User: What surface does this minibinder cover on its target, a peptidoglycan-binding domain-containing protein from Pannus brasiliensis?

Target: MTRFHLGFSDGDAAYQLREQLWNLGSLGISRLVGPFRSPKTNEYLVSVEAESDEAIQLVANSDGRPLTNEEYEAYTAYSLGDRNDYIVPIQVNLVSKGYFQRRADGIFDLEMQQAVKAFQRDEGLEATGILDEETMNRLRDDKLFGI

Starting binder: QDLLDVILETLKERADPEEKKIITEFQKLVKEARKAPKEEKKAKKKELRDFMRKNLPSQNYKDYFDFDLSQ

Predicted complex (target, then binder):
Amino acid sequence: MTRFHLGFSDGDAAYQLREQLWNLGSLGISRLVGPFRSPKTNEYLVSVEAESDEAIQLVANSDGRPLTNEEYEAYTAYSLGDRNDYIVPIQVNLVSKGYFQRRADGIFDLEMQQAVKAFQRDEGLEATGILDEETMNRLRDDKLFGI
Amino acid sequence: QDLLDVILETLKERADPEEKKIITEFQKLVKEARKAPKEEKKAKKKELRDFMRKNLPSQNYKDYFDFDLSQ
């Protein structure tokens, strides 16, 4: 098992790799995240845990630039001062859970930071106020579509 | 279900007219998928995922849409 984090300037290339990896199935990969457009770099980020040589080869042949774990964590996090329409679903979720009382506007302000800290405390996470991957995984509703 | 409905309406409110049409069609597909028989649910999830990837510009709602629809 080998974990890769990749940044792509070209979204089509990122989606191509995702589709190739997805088609290998669970025997070829155990984790596939993205493409996700970074609020920090505007690159398309893909993260994969490769279980097979085929998956490793697909990653190696892609145009993605390798990222460290530290870079990936920083580039995927939302934090105070960020402004992005992808924040809107997060804010609606926080409102629905009772952590945030304002209209969702895509702006990560001090009130949103406090809401994230409160959510993190309730979930037993470090209350950083930074919406990182672990916090997002706890916030995400795995039955969102009800299908 | 209420959460997704609120998310999609909020995004539609903020969208330009072309994107409003795309979100409206996505909402229709969601309603159809929710009503579909159990044996059709996997195919409907794929349809929703494909629609989202094709019609939403470069944007990836990684946290809510792609994860759930990939299960």
């Amino acid at each position: 098992m080998t974990r890769f984090h990749l940044g792509f300037s070209d979204g089509d290339a990122a989606y191509q790799l995702r589709e190739q990896l997805w088609n290998l199935g669970s025997l070829g990969i155990s984790r596939l995240v993205g493409p996700f457009r970074s609020p920090k770099t505007n690159e398309y980020l893909v993260s994969v845990e490769a279980e097979s040589d085929e998956a490793i080869q697909l990653v190696a042949n892609s145009d993605g630039r390798p990222l460290t774990n530290e870079e990936y964590e920083a580039y995927t996090a939302y934090s105070l001062g960020d402004r992005n329409d992808y924040i809107v679903p997060i804010q609606v979720n926080l409102v629905s859970k009772g952590y945030f009382q304002r209209r969702a506007d895509g702006i990560f302000d001090l009130e949103m930071q406090q809401a994230v800290k409160a959510f993190q405390r309730d979930e037993g996470l470090e209350a950083t106020g930074i919406l990182d991957e672990e916090t997002m995984n706890r916030l995400r509703d795995d039955k969102l579509f009800g299908i | 279900q209420d959460l997704l409905d609120v998310i999609l309406e909020t995004l539609k409110e903020r969208a330009d007219p072309e994107e409003k049409k795309i979100i409206t069609e996505f909402q229709k597909l969601v309603k159809e998928a929710r009503k579909a028989p159990k044996e059709e649910k996997k195919a409907k999830k794929k349809e929703l995922r494909d629609f989202m990837r094709k019609n939403l510009p470069s944007q990836n709602y990684k946290d809510y849409f792609d994860f759930d629809l990939s299960q």

Reply: It covers a largely hydrophobic patch formed by the target's helical Val88, Pro89 and Val92 and loop residues Leu144, Phe145 and Ile147, with charged residues such as Asp85 nearby. The structures and binding effects here all come from computation, not measurement. Edited residues are always the binder's, and the residues they touch are the target's.

User: What happens with methionine in place of Lys62 and glycine in place of Asp63?

Reply: Neither original holds a steady contact from helix 4. Predicted affinity is about the same, so the starting design stays. Met62 grazes Tyr15 and Tyr86, and Gly63 grazes Phe36 and Tyr86, probably too lightly to matter.

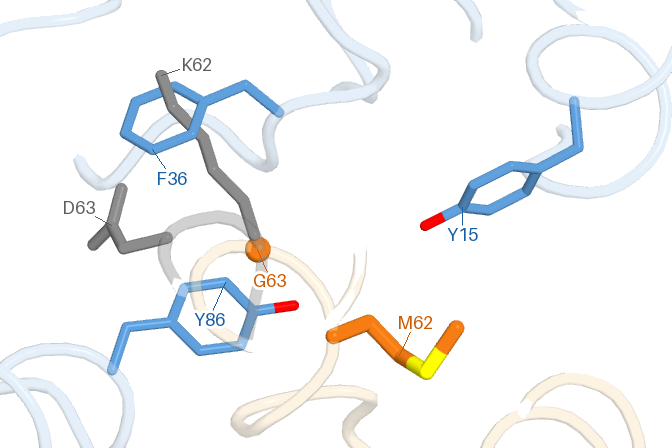
Methionine and glycine in place of Lys62 and Asp63 near Tyr15, Phe36 and Tyr86, with old side chains gray, new ones orange and target residues blue. Dashes in these pictures mark polar contacts in a single prediction; the text goes by what most predictions agree on, which may be fewer bonds.

User: And lysine in place of both Val6 and Pro57?

Reply: Val6, in helix 1, rests on Val92; Pro57, in a loop, has no lasting partner. This mutant outperforms the start in silico and becomes the best design so far. Lys6 only brushes Val92 and Lys57 holds nothing, so the contacts don't explain the gain.

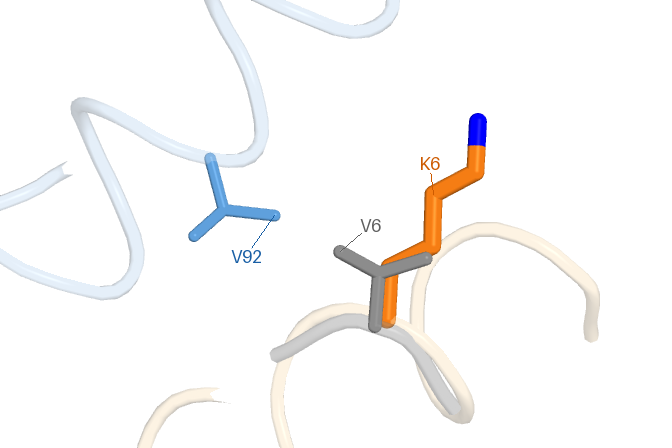
Lysine in place of Val6, beside Val92.

User: What about valine in place of both Leu3 and Leu69?

Reply: Leu3, in helix 1, lies against Val92, Asn93 and Leu144, and Leu69, in helix 4, against Phe145. Predicted affinity is far lower than for the best design so far. Val3 keeps only Asn93, and Val69 meets Trp22 instead. The shorter side chains probably cover the hydrophobic patch less well.

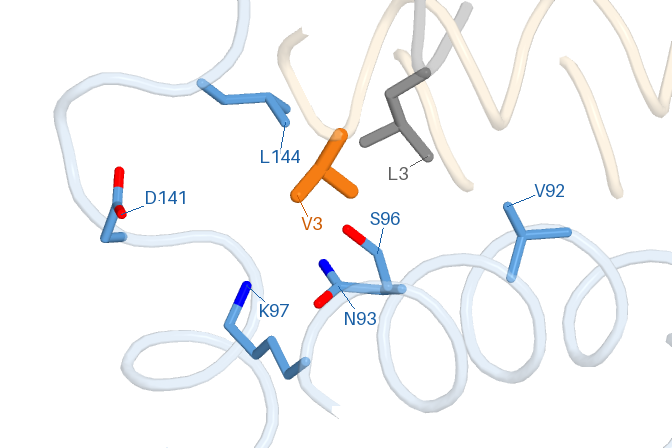
Valine in place of Leu3, near Val92, Asn93 and Leu144.

User: Leucine in place of Gln59, with glutamate in place of Tyr61?

Reply: In helix 4, Gln59 hydrogen-bonds to Tyr15 and touches Arg37 and Tyr44, while Tyr61 leans on Asp85. The mutant underperforms badly in silico. The binder shifts and neither replacement keeps a partner. Leucine's side chain cannot hydrogen-bond, and glutamate may be repelled by Asp85; either could be responsible.

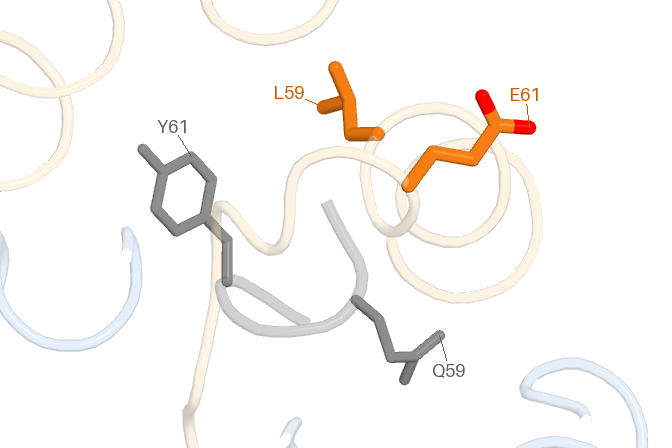
Leucine and glutamate in place of Gln59 and Tyr61, with the old binder laid onto the new pose.

User: How about asparagine in place of Asp68 and glutamine in place of Ser70?

Reply: Asp68, in helix 4, touches Phe145 and hydrogen-bonds to its backbone; Ser70, in the tail, skims Arg18 and Trp22. Predicted affinity is higher, making this the best design so far. Asn68 bonds to the Asp141 backbone and meets Leu144, Gln70 has no steady partner, and the binder's Phe67 gains Met136 and Asn137. Shedding a negative charge near an acidic loop may help, though the edits aren't separated.

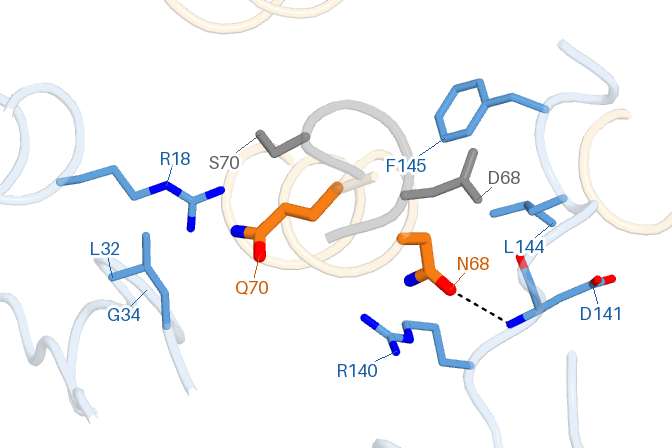
Asparagine and glutamine in place of Asp68 and Ser70, near Arg18, Asp141, Leu144 and Phe145.

User: What does alanine in place of Leu4 do?

Reply: Leu4 sits against Leu144 and Phe145 from helix 1. The mutant outperforms in silico and is now the best design so far. Ala4 keeps both partners, while the binder's Leu8 gains Phe145 and its Lys46 gains Trp22. A smaller side chain may let the helix settle closer to the loop.

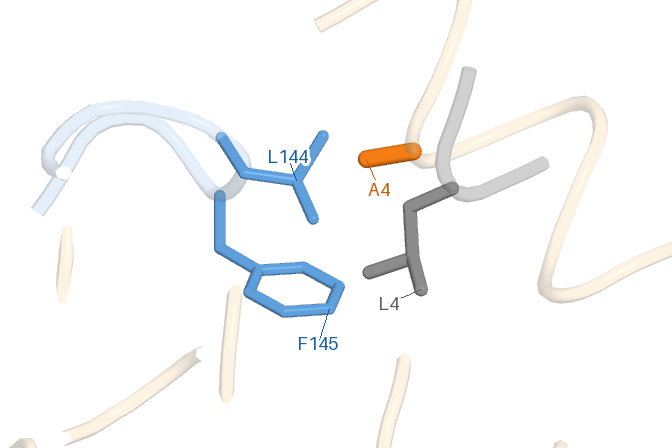
Alanine in place of Leu4, beside Leu144 and Phe145.

User: Lysine in place of Arg34, plus leucine in place of Phe67?

Reply: Arg34, in helix 2, hydrogen-bonds to the Phe145 backbone and touches Gly146. Phe67, in helix 4, nestles among Val33, Met136, Asn137 and Arg140. The pair gives lower predicted affinity. Lys34 loses the hydrogen bond and Leu67 moves to Phe36 and Tyr86, and either change could account for it.

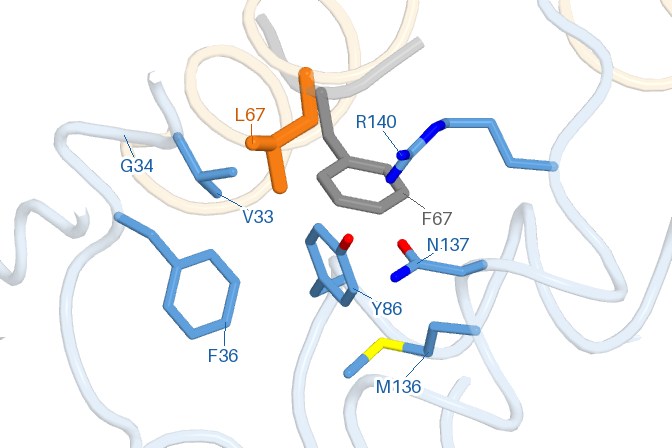
Leucine in place of Phe67, with Val33, Phe36, Tyr86 and Met136.

User: What if we put tyrosine in place of Ala4 and isoleucine in place of Lys41?

Reply: Ala4 touches Leu144 and Phe145, and Lys41, in helix 3, lies along Ile147. Predicted affinity is much lower. Tyr4 adds a backbone hydrogen bond with Asp141, but the binder's Leu3 loses Leu144, and Ile41 scarcely reaches Ile147. Crowding by the ring would fit alanine's earlier gain, though isoleucine may share the blame.

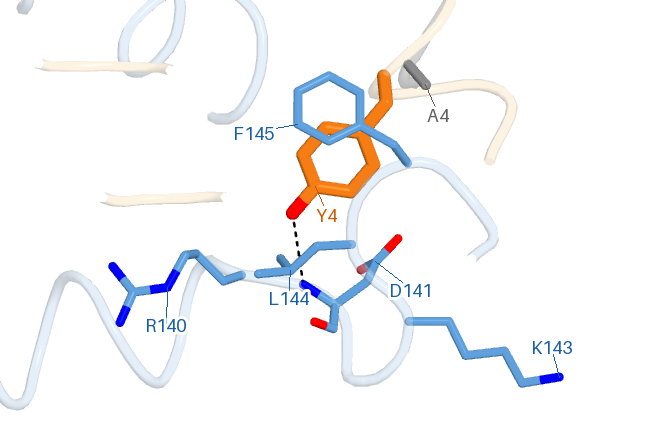
Tyrosine in place of Ala4, near Asp141, Leu144 and Phe145.

User: And isoleucine in place of Leu3?

Reply: Leu3 still spans Val92, Asn93 and Leu144. This mutant underperforms in silico. Ile3 trades Val92 for Ser96, and the binder's Phe26 and Val30 lose Phe145. Like valine, isoleucine branches next to the backbone and misses Val92, which suggests that leucine's shape matters.

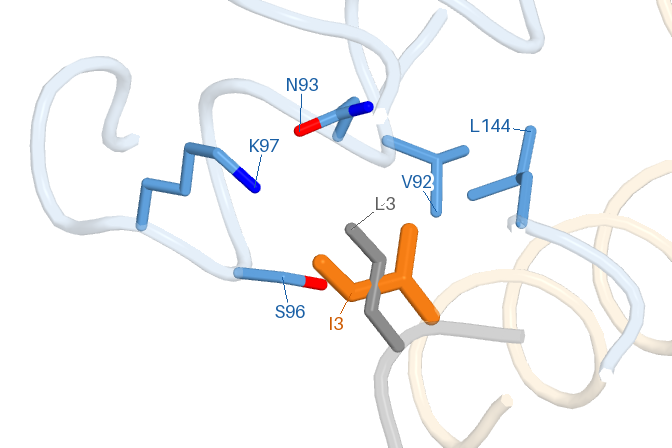
Isoleucine in place of Leu3, near Val92, Asn93, Ser96 and Leu144.

User: Aspartate in place of both Asn60 and Asn68?

Reply: Asn60, in helix 4, touches Asn84, Asp85 and Tyr86, and Asn68 now rests on Arg140. Predicted affinity comes out lower. Asp60 gains a salt bridge with Arg37 but sits close to Asp85, and Asp68 moves to Leu144. Repulsion from the target's acidic residues may outweigh the new bridge.

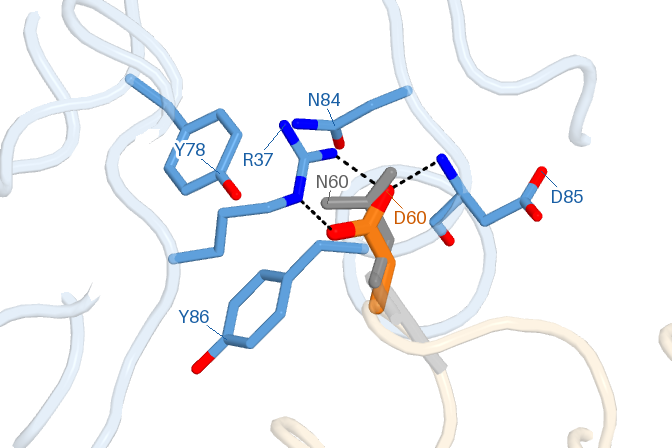
Aspartate in place of Asn60, near Arg37, Asn84, Asp85 and Tyr86.

User: What about asparagine in place of Arg14 and serine in place of Asn60?

Reply: Arg14 reaches Val88 from helix 1, and Asn60 adjoins Asn84, Asp85 and Tyr86. In silico, the mutant underperforms by a wide margin. Its placement on the target is too uncertain for contacts to be read. Arg14 pairs with Asp85 in the starting design, so losing its charge might contribute.

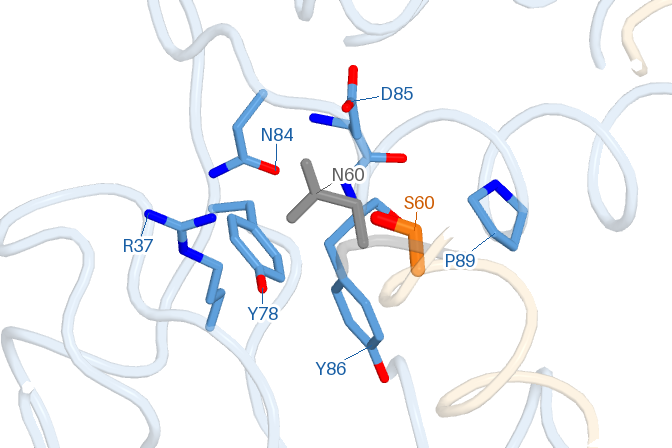
Serine in place of Asn60, with Asn84, Asp85 and Tyr86.

User: How does isoleucine in place of Ala33 fare?

Reply: Ala33, in helix 2, meets Ile147. Predicted affinity is lower. Ile33 keeps that contact, but the binder's Val30, Arg34 and Lys41 lose Phe145, Gly146 and Ile147, respectively. The added bulk seems to displace its neighbors from the loop.

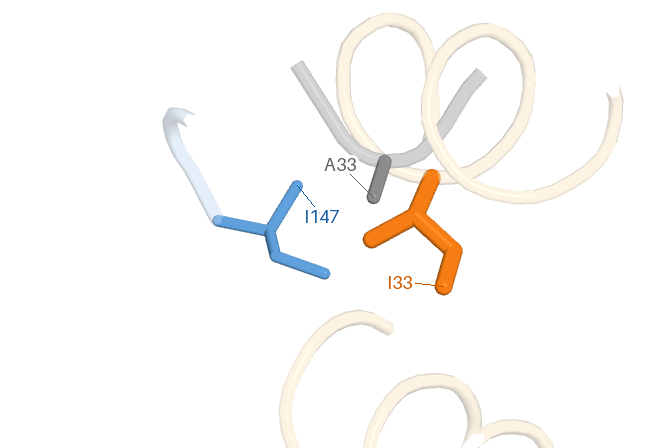
Isoleucine in place of Ala33, beside Ile147.

User: Isoleucine in place of Arg14, with methionine in place of Lys41?

Reply: The originals touch Val88 and Ile147, respectively. This mutant strongly underperforms in silico. Both contacts survive, and only the binder's Ala33 loses Ile147, which hardly explains so large a drop. Removing two positive charges near acidic parts of the target may matter.

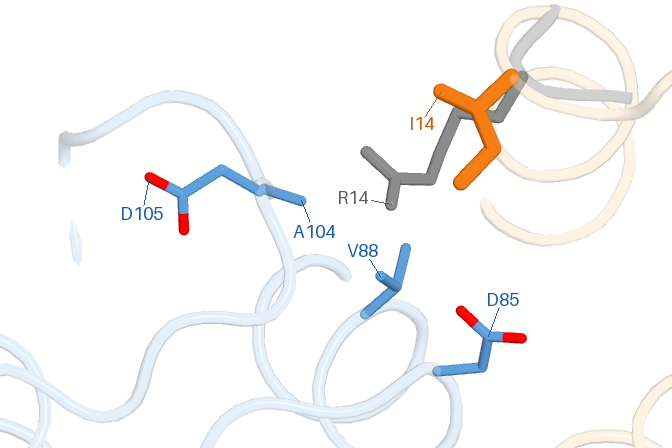
Isoleucine in place of Arg14, near Asp85, Val88 and Asp105.

User: And proline in place of Arg14, with asparagine in place of Asp63?

Reply: Arg14 lies on Val88, while Asp63 now touches Phe36 and Tyr86 and hydrogen-bonds to the Arg37 backbone. The result is far lower predicted affinity. The binder shifts, Pro14 has no steady partner, and Asn63 sits on Tyr86 and Pro89 without that bond. Proline may also distort helix 1.

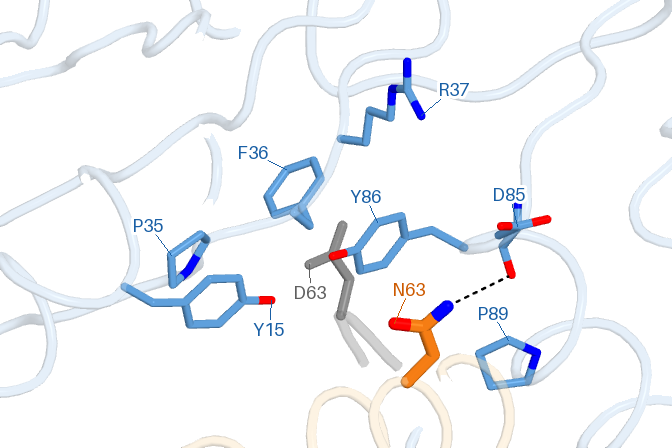
Asparagine in place of Asp63, near Phe36, Arg37, Tyr86 and Pro89.

User: Glycine in place of Tyr61 and tyrosine in place of Phe67?

Reply: Tyr61 covers Asp85, and Phe67 contacts Val33, Met136, Asn137 and Arg140. The mutant underperforms heavily in silico. Gly61 only brushes Tyr86; Tyr67 hydrogen-bonds to Asn137 but leaves Val33 and Met136. Glycine may loosen helix 4, and the lost hydrophobic contacts could add to the cost.

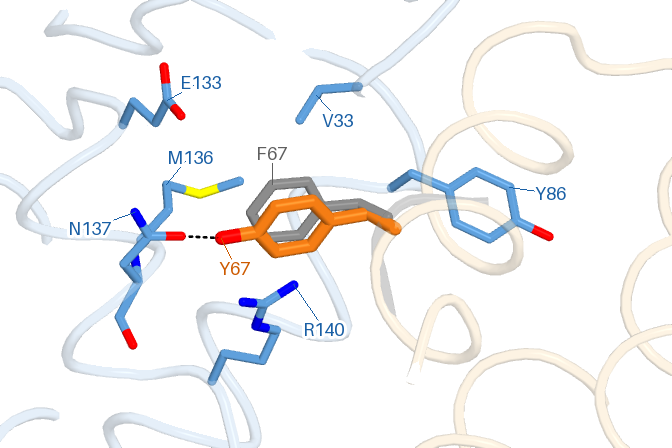
Tyrosine in place of Phe67, near Val33, Met136, Asn137 and Arg140.

User: What about leucine in place of Ala33 and methionine in place of Arg53?

Reply: Ala33 touches Ile147, and Arg53, in helix 3, rests on Tyr15. Predicted affinity is much lower. Met53 keeps Tyr15, but Leu33 leaves Ile147 and just skims Phe145, and the binder's Lys46 loses its salt bridge with Glu19. Crowding at position 33 is again plausible, though methionine's share is unknown.

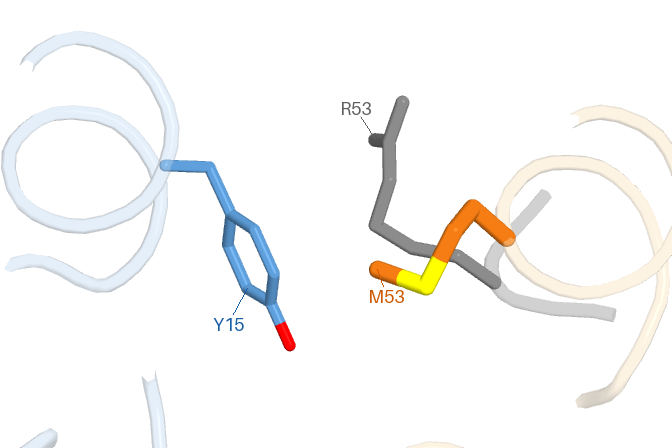
Methionine in place of Arg53, beside Tyr15.

User: Glycine in place of Asp63, together with tyrosine in place of Gln70?

Reply: Asp63 engages Phe36, Arg37 and Tyr86, whereas Gln70 grazes Leu32, Val33 and Arg140. Here the mutant underperforms sharply in silico. Gly63 holds nothing, and Tyr70 reaches Arg18, Trp22 and Glu19, which loses its bridge to the binder's Lys46. Gly63 was tolerated when Asp63 had no partners, so the cause may be those newer contacts going, or the tyrosine.

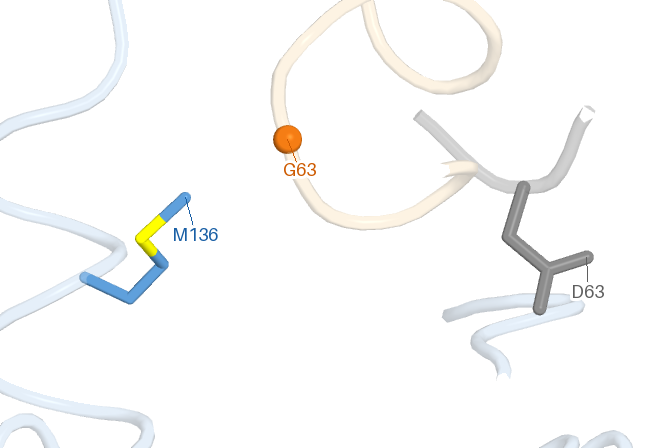
Glycine in place of Asp63, with Met136 drawn and the old binder laid onto the new pose.

User: And methionine in place of Leu48?

Reply: Leu48, in helix 3, is only just in reach of Ile147. The edit leaves predicted affinity lower. Met48 settles on Phe145 and Ile147, but the binder's Lys42 and Lys46 lose Trp22, and the Glu19 salt bridge goes. The local gain apparently costs helix 3 its hold elsewhere.

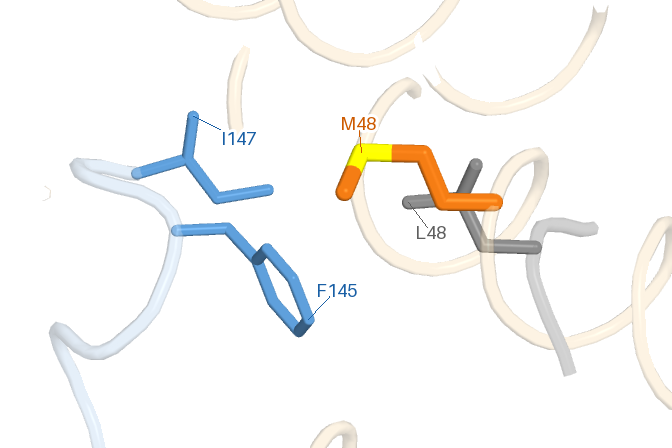
Methionine in place of Leu48, beside Phe145 and Ile147.

User: What about serine in place of Asn60 and glutamate in place of Phe67?

Reply: Asn60 touches Asn84, Asp85 and Tyr86; Phe67 touches Val33, Met136, Asn137 and Arg140. Predicted affinity is essentially unchanged, and the best design so far stays. Ser60 hydrogen-bonds to Asn84, while Glu67 bonds to Tyr86 and forms a salt bridge with Arg140, perhaps compensating for the ring. Serine's tolerance here points toward the Arg14 edit in the earlier mutant containing Ser60.

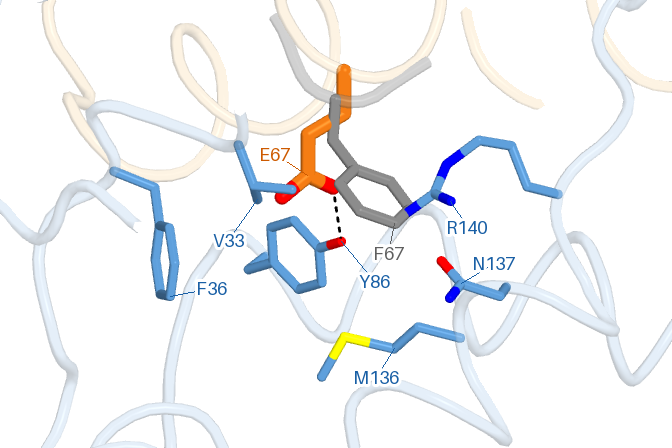
Glutamate in place of Phe67, near Tyr86, Met136 and Arg140.

User: Which design is best overall?

Reply: The one carrying Ala4, Lys6, Lys57, Asn68 and Gln70. Its predicted affinity is far higher than the start's, and its interface is modelled with confidence.

Final binder: QDLADKILETLKERADPEEKKIITEFQKLVKEARKAPKEEKKAKKKELRDFMRKNLKSQNYKDYFDFNLQQ

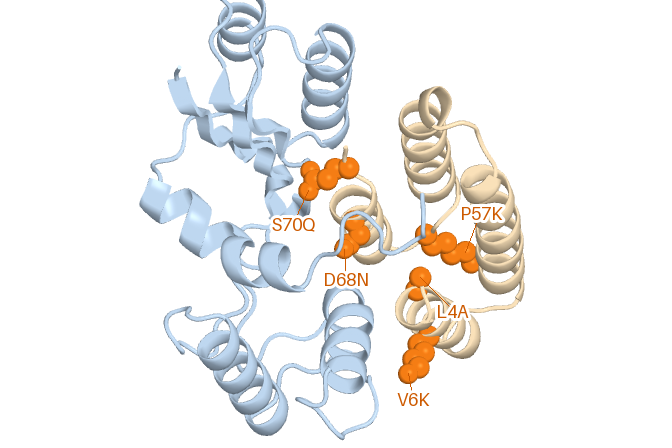
The whole final complex, with the target pale blue, the binder pale orange and side chains that differ from the start as orange spheres.

User: So what does this target want from a binder?

Reply: The predictions favor close hydrophobic cover of the target's Val92, Leu144, Phe145 and Ile147. Single edits give the clearest guidance for the binder: leucine at 3 and 48, and small alanine at 4 and 33.

Paired edits are less conclusive, but they favor keeping the binder's Arg14 by Val88, Lys41 along Ile147, Gln59 bonded to Tyr15 and Tyr61 over Asp85. Neutral polar side chains seem to suit binder positions 60 and 68, while 67 can apparently use either a phenyl ring against Met136 or, alongside Ser60, a glutamate paired with Arg140.

The predictions argue against bulk at binder positions 4 and 33, branching next to the backbone at 3, and added negative charge near the target's Asp85. A new contact is no guarantee of higher predicted affinity, especially when others are lost to make room for it.